User: A tyrosine on a loop stands out at this site, which is otherwise mostly helical and nonpolar. The target is a eukaryotic transmembrane protein, and the binder is a 66-residue minibinder.

Target: MNPSIWFSIGGLSGAAAIGFGAFGGHGLQNRVKEAKMLENWKTASYYHLINSVALLLVPFSKYHHIAGPLLASGTLLFSGSLYAMVLTDNRKLGMITPIGGLAMMGGWAALGLGARLPPSFV

Starting binder: DEDVDLIFRITAKATVDFVDDDGDFDDEDVEEAFEVAKKAYKENGNPVAAVVSMVPFVFKKKKKKN

How do they meet?

Expert: The binder's first and third helices supply most contacts, and its Asp1 and Asp3 hydrogen-bond to that tyrosine, the target's Tyr63. All structures here, and every verdict on whether binding rises, falls or holds, come from computation rather than measurement. Mutated residues belong to the binder, and the residues they touch belong to the target. Each round is compared with the parent sequence, the best design so far.

User: What about alanine 14 to leucine, proline 47 to methionine and valine 48 to isoleucine? Ala14 touches Met105, Pro47 touches Ile66, Pro69 and Leu70, and Val48 touches Pro69 and Ser73.

Expert: The trio is predicted to weaken binding greatly, and no reliable complex emerges. Three larger side chains may overcrowd the interface.

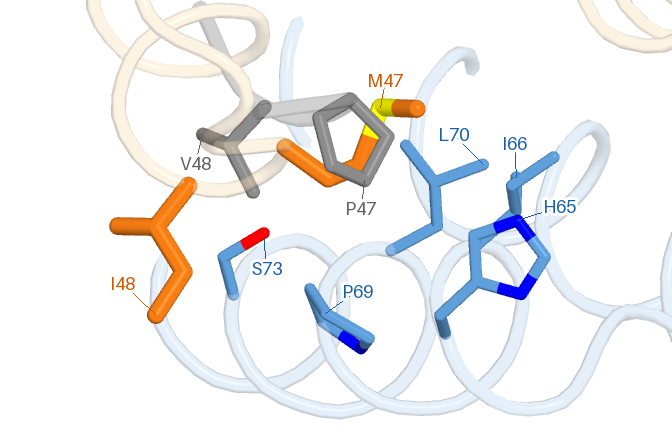
Proline 47 to methionine and valine 48 to isoleucine near Ile66, Pro69 and Ser73, with old side chains gray, new ones orange and target residues blue. These views use one predicted model apiece and draw its polar contacts as dashes; the description keeps to bonds found in a majority of the models.

User: And valine 4 to isoleucine, threonine 15 to alanine and phenylalanine 18 to proline? Val4 lies against Tyr63 and Ile66, Thr15 against Leu102, and Phe18 against Pro98.

Expert: They are predicted to be tolerated, without displacing the parent. Ile4 and Ala15 keep those partners, while Pro18 makes no lasting contact. New packing by the binder's Ile10 on Met105 and Phe59 on Ile99 may compensate.

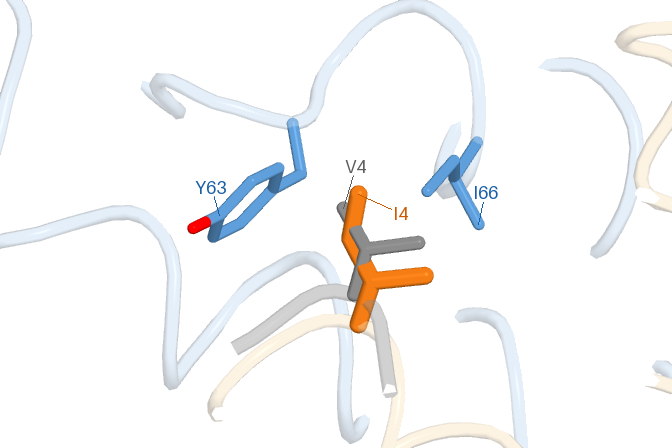
Valine 4 to isoleucine beside Tyr63 and Ile66.

User: What if phenylalanine 18 to glutamine alone replaces the ring on Pro98?

Expert: Computed binding goes down, and the binder's placement becomes uncertain. Losing nonpolar packing could matter, though the preceding round manages without the ring.

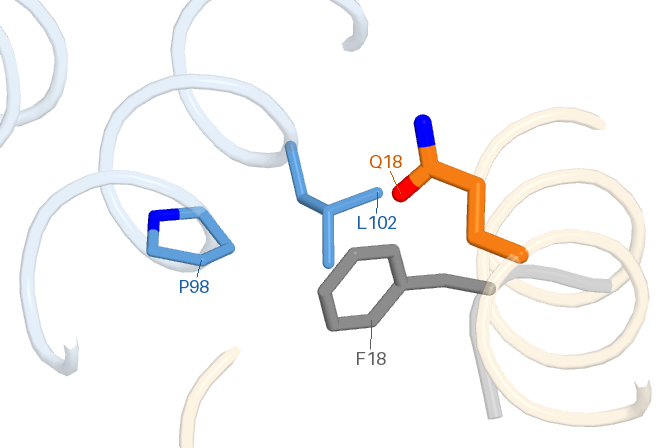
Phenylalanine 18 to glutamine near Pro98 and Leu102, with the variant overlaid on the earlier design's pose.

User: Thr11 only grazes Leu102 and Gly106. What does threonine 11 to valine do?

Expert: It is predicted to strengthen binding and enters the parent sequence. Val11 packs against Leu102. Swapping a hydroxyl for a methyl preserves the shape and probably suits this greasy surface better.

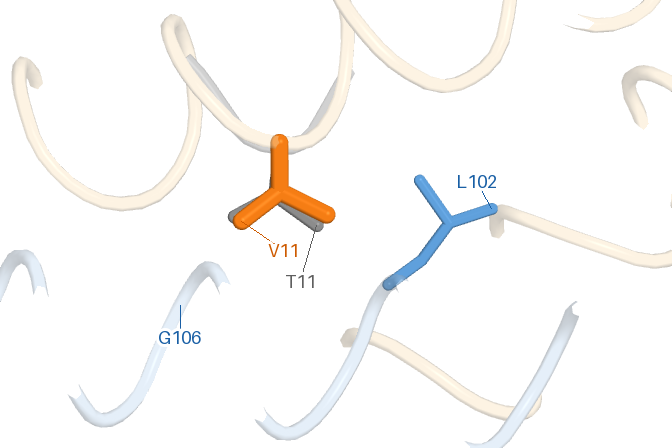
Threonine 11 to valine beside Leu102 and Gly106.

User: How about valine 4 to leucine, leucine 6 to aspartate and tyrosine 41 to tryptophan? Val4 meets Tyr63 and Ile66, Leu6 meets Leu113, and Tyr41 meets Ile66.

Expert: Together they are predicted to be severely damaging, leaving no trustworthy pose. A charge beside Leu113 or crowding around Ile66 could be responsible.

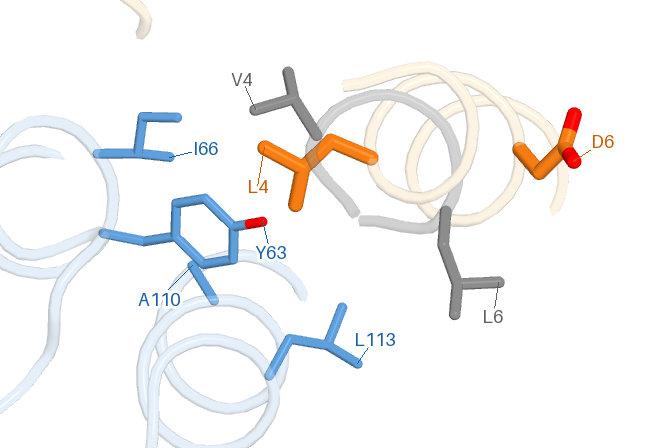
Valine 4 to leucine and leucine 6 to aspartate near Tyr63, Ile66 and Leu113.

User: Ile7 now reaches Ile66, Gly106, Ala110 and Leu113, and Val48 rests on Pro69 and Ser73. What of isoleucine 7 to leucine with valine 48 to phenylalanine?

Expert: The pair is predicted to diminish binding. Leu7 touches only Ala109 and Ala110, Phe48 touches Ser73 and Leu77, and the binder's Val11 loses Leu102. The altered shapes may shift the binder in its seat.

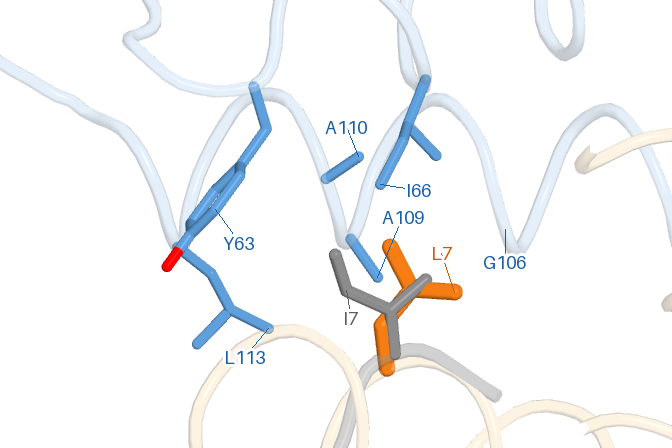
Isoleucine 7 to leucine among Ile66, Ala109, Ala110 and Leu113.

User: What about phenylalanine 18 to glutamine with phenylalanine 59 to methionine? Phe18 packs on Pro98, which Phe59 merely brushes.

Expert: Computed binding goes up, and both are carried forward. Gln18 lies against Leu102, while Met59 has no stable partner. Since glutamine alone fares worse earlier, its effect seems to depend on context, perhaps Val11 or Met59.

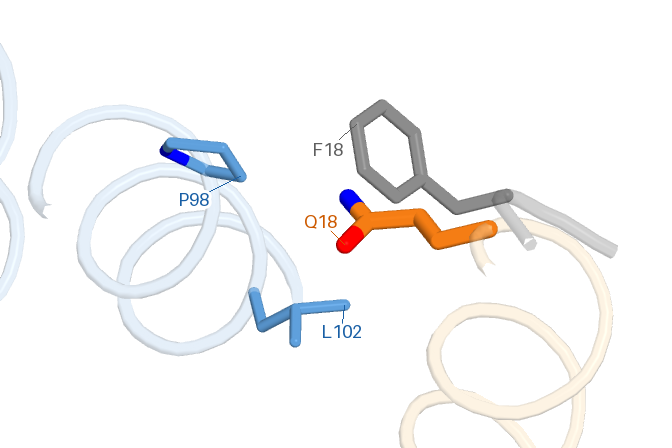
Phenylalanine 18 to glutamine beside Pro98 and Leu102.

User: And aspartate 22 to glutamine, at a loop position with no persistent target contact?

Expert: Computed binding holds level, so the parent stays. Gln22 also stays clear of the target, which likely explains why the lost charge matters little.

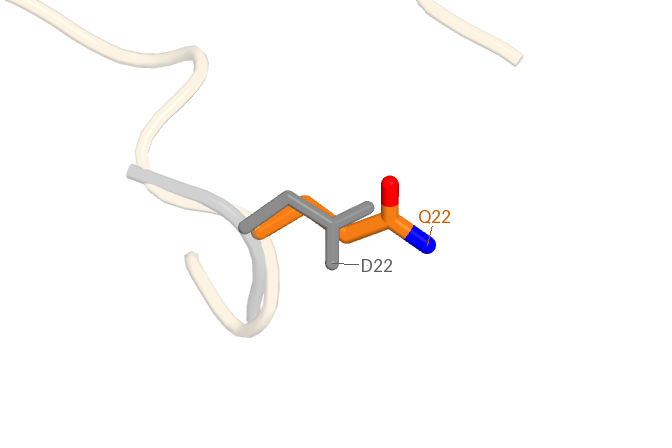
Aspartate 22 to glutamine, with no target residue close enough to draw.

User: Thr15 touches Leu102, and Val55 skims Ile99 and Leu102. What about threonine 15 to alanine with valine 55 to alanine?

Expert: This is predicted to weaken binding. Ala15 keeps Leu102 and Ala55 meets Ile99, but the binder's Ile7 loses Tyr63 and Ile66. Trimming both may tilt the binder away from that end.

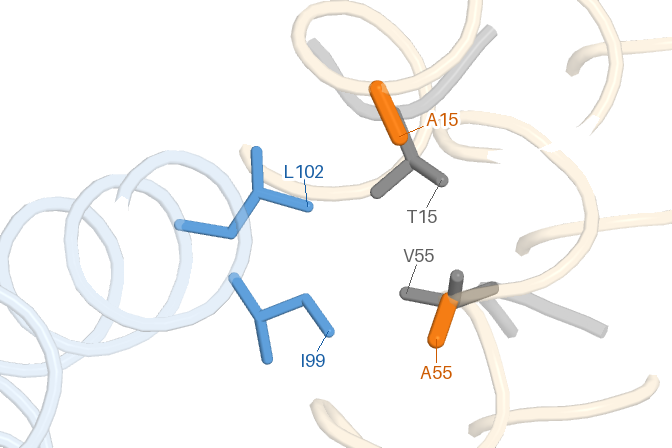
Valine 55 to alanine and threonine 15 to alanine near Ile99 and Leu102.

User: What about leucine 6 to alanine with alanine 40 to threonine? Leu6 packs on Leu113, and Ala40 has no regular partner.

Expert: They are predicted to be tolerated, but are not retained. Ala6 hardly reaches Leu113 and Thr40 remains off the interface, suggesting that bulk at position 6 is dispensable.

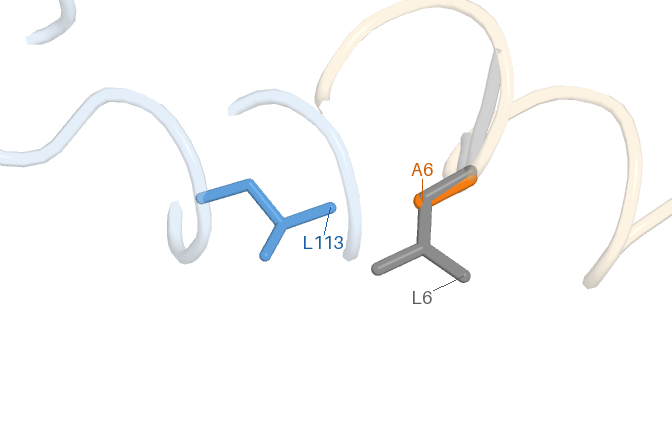
Leucine 6 to alanine beside Leu113.

User: And valine 4 to isoleucine, valine 48 to aspartate and valine 51 to alanine? Val4 contacts Tyr63 and Ile66, Val48 contacts Pro69 and Ser73, and Val51 contacts Leu70 and Leu102.

Expert: Computed binding goes down steeply, with no dependable pose. Ile4 is accepted earlier, so a buried charge at 48 or a cavity at 51 seems the likelier cause.

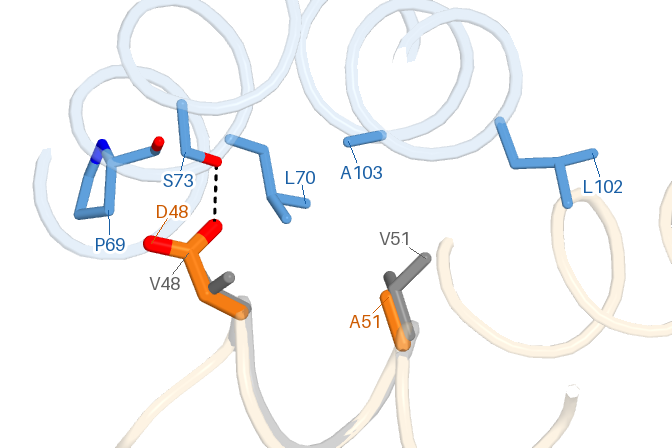
Valine 48 to aspartate and valine 51 to alanine near Pro69, Leu70, Ser73 and Leu102.

User: Ala14 sits against Met105. What does alanine 14 to glycine do?

Expert: It is predicted to leave binding essentially unchanged, and the parent stands. Gly14 only grazes Leu102 and Met105, while the binder's Gln18 gains a hydrogen bond to the Pro98 backbone. Loss and gain may cancel.

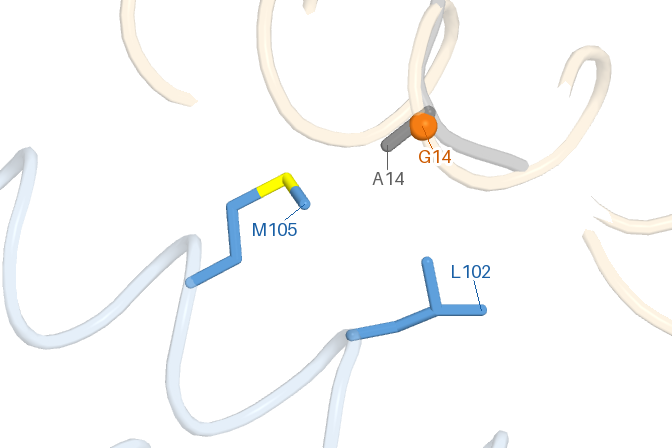
Alanine 14 to glycine near Leu102 and Met105.

User: What of proline 47 to serine with valine 48 to isoleucine? Pro47 nestles against Ile66, Pro69 and Leu70, and Val48 against Pro69 and Ser73.

Expert: They are predicted to diminish binding sharply. Ser47 hydrogen-bonds to the Ile66 backbone but loses Pro69, Ile48 keeps valine's partners, and the binder's Val11 and Gln18 leave Leu102. Proline's rigid ring may seat the third helix, though Ile48 could equally disturb the fit.

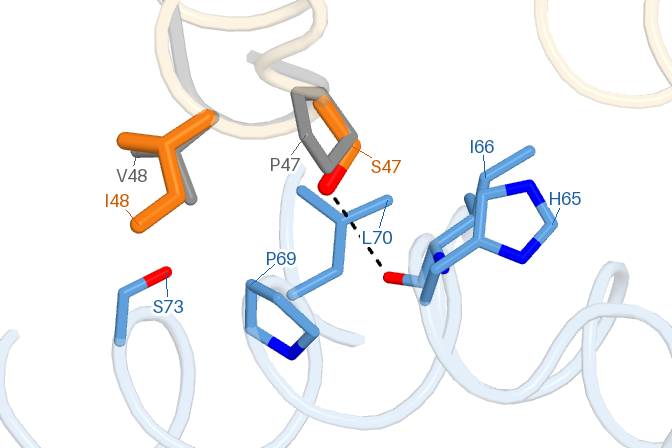
Proline 47 to serine and valine 48 to isoleucine near Ile66, Pro69, Leu70 and Ser73.

User: How about alanine 14 to glycine, threonine 15 to alanine and glutamate 35 to glutamine? Ala14 touches Met105, Thr15 touches Leu102, and Glu35 lies off the interface.

Expert: The combination is predicted to boost binding and becomes the parent sequence. Gly14 skims Leu102 and Met105, Ala15 retains Leu102, and Gln35 stays away. The binder's Gln18 both packs on Pro98 and hydrogen-bonds to its backbone. Smaller side chains may let the helix settle closer, but no single mutation can be credited.

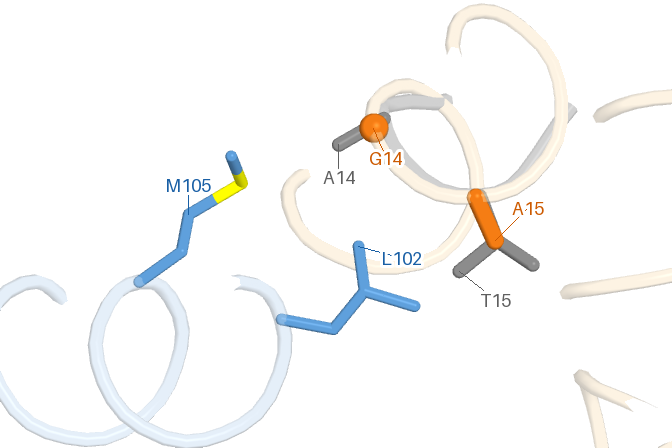
Alanine 14 to glycine and threonine 15 to alanine beside Leu102 and Met105.

User: And alanine 40 to threonine alone, where alanine has no lasting target contact?

Expert: Computed binding barely moves, and Ala40 stays. Threonine finds no partner either, presumably being out of reach.

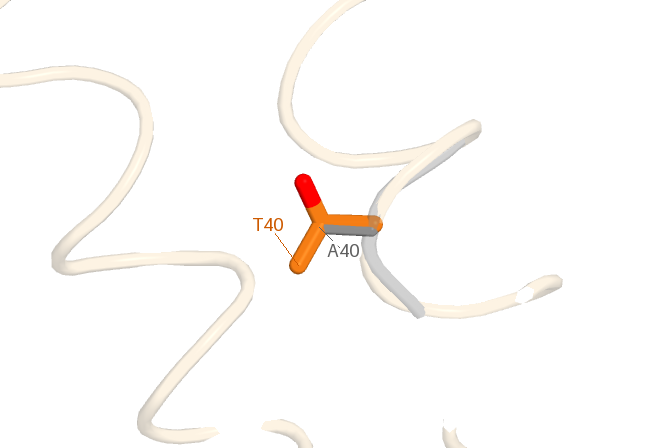
Alanine 40 to threonine, with no target residue near enough to show.

User: Ile7 now touches Tyr63, Ile66, Gly106, Ala109 and Ala110. What about isoleucine 7 to asparagine?

Expert: It is predicted to be highly damaging. Asn7 keeps only Ala110, and the binder's Val11 and Gln18 lose their packing on Leu102 and Pro98, respectively. A polar amide probably cannot replace the branched hydrocarbon bridging two target helices.

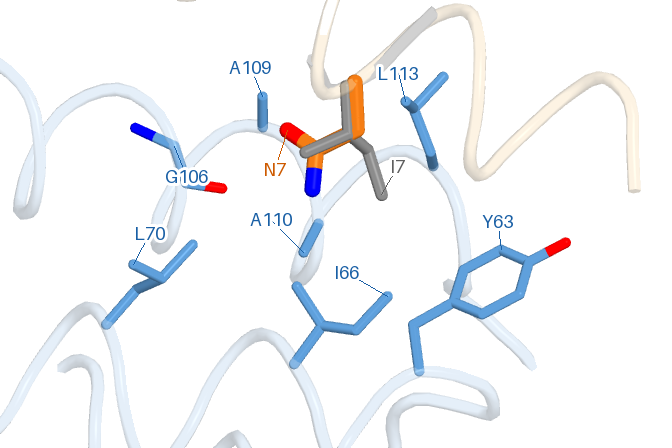
Isoleucine 7 to asparagine among Tyr63, Ile66, Gly106, Ala109 and Ala110.

User: What about glutamate 2 to proline, valine 4 to isoleucine and serine 53 to lysine? Only Val4 consistently touches the target, at Tyr63 and Ile66.

Expert: Computed binding goes down. Ile4 keeps both partners, and Pro2 and Lys53 gain none, yet the binder's Ile7 loses Tyr63 and its Gln18 loses Pro98. The mutated residues' own contacts don't explain this.

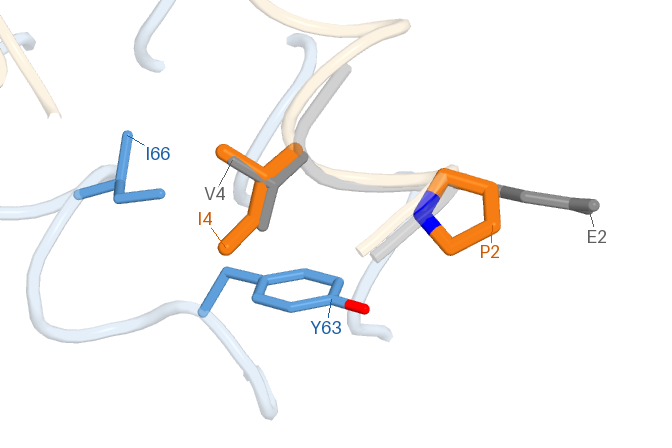
Valine 4 to isoleucine and glutamate 2 to proline, with Tyr63 and Ile66.

User: And valine 4 to isoleucine, aspartate 24 to threonine and tyrosine 41 to phenylalanine? Val4 meets Tyr63 and Ile66, Tyr41 meets Ile66, and Asp24 has no steady partner.

Expert: They are predicted to be tolerated, leaving the parent in place. All three contact patterns persist, suggesting that position 41 can do without its hydroxyl.

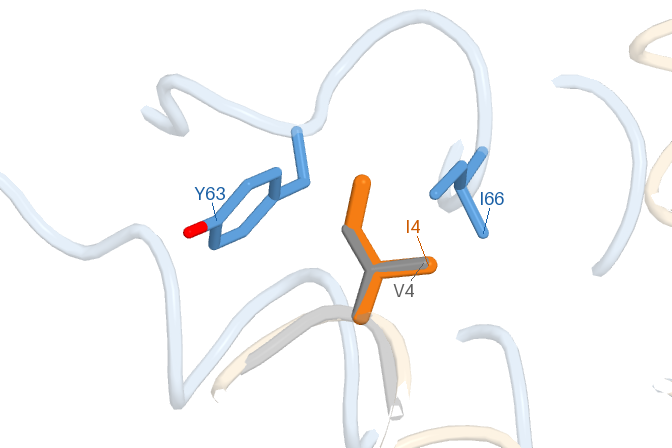
Valine 4 to isoleucine against Tyr63 and Ile66.

User: Which design comes out best?

Expert: The one carrying Val11, Gly14, Ala15, Gln18, Gln35 and Met59. It is predicted to bind far better than the start, with a confidently modelled interface.

Its sequence: DEDVDLIFRIVAKGAVDQVDDDGDFDDEDVEEAFQVAKKAYKENGNPVAAVVSMVPFVMKKKKKKN

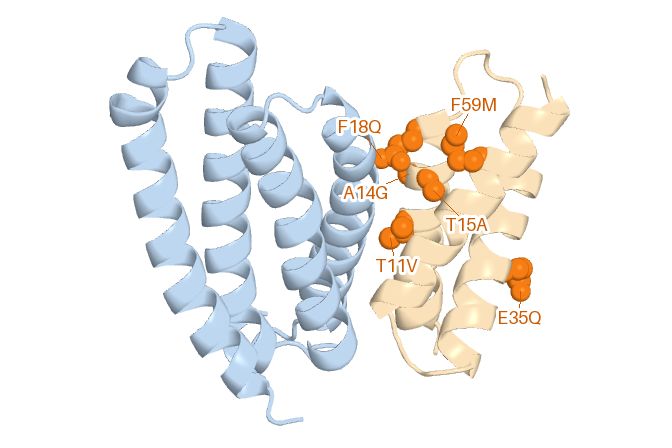
The whole final complex, with the target pale blue, the binder pale orange and side chains that differ from the start as orange spheres.

User: So what does this target want?

Expert: The predictions favor closely fitted nonpolar side chains, most clearly the binder's Ile7 between Ile66 and Ala110, and its Val11 on Leu102. They also favor keeping the binder's Pro47, Val48 and Val51 along the target's Ile66 to Ser73 stretch, though these are only changed in combinations. Near Tyr63 and Ile66, the binder can use valine or isoleucine at 4 and tyrosine or phenylalanine at 41.

Small residues at 14 and 15 are favored together with Gln35, and Gln18 suits Pro98 only in some contexts. The best design's hydrogen bonds lie at the ends of the site, on Tyr63 and the Pro98 backbone. The predictions argue against a polar residue at 7 and, less certainly, against charge at 6 or 48 and extra bulk at 47 or 48.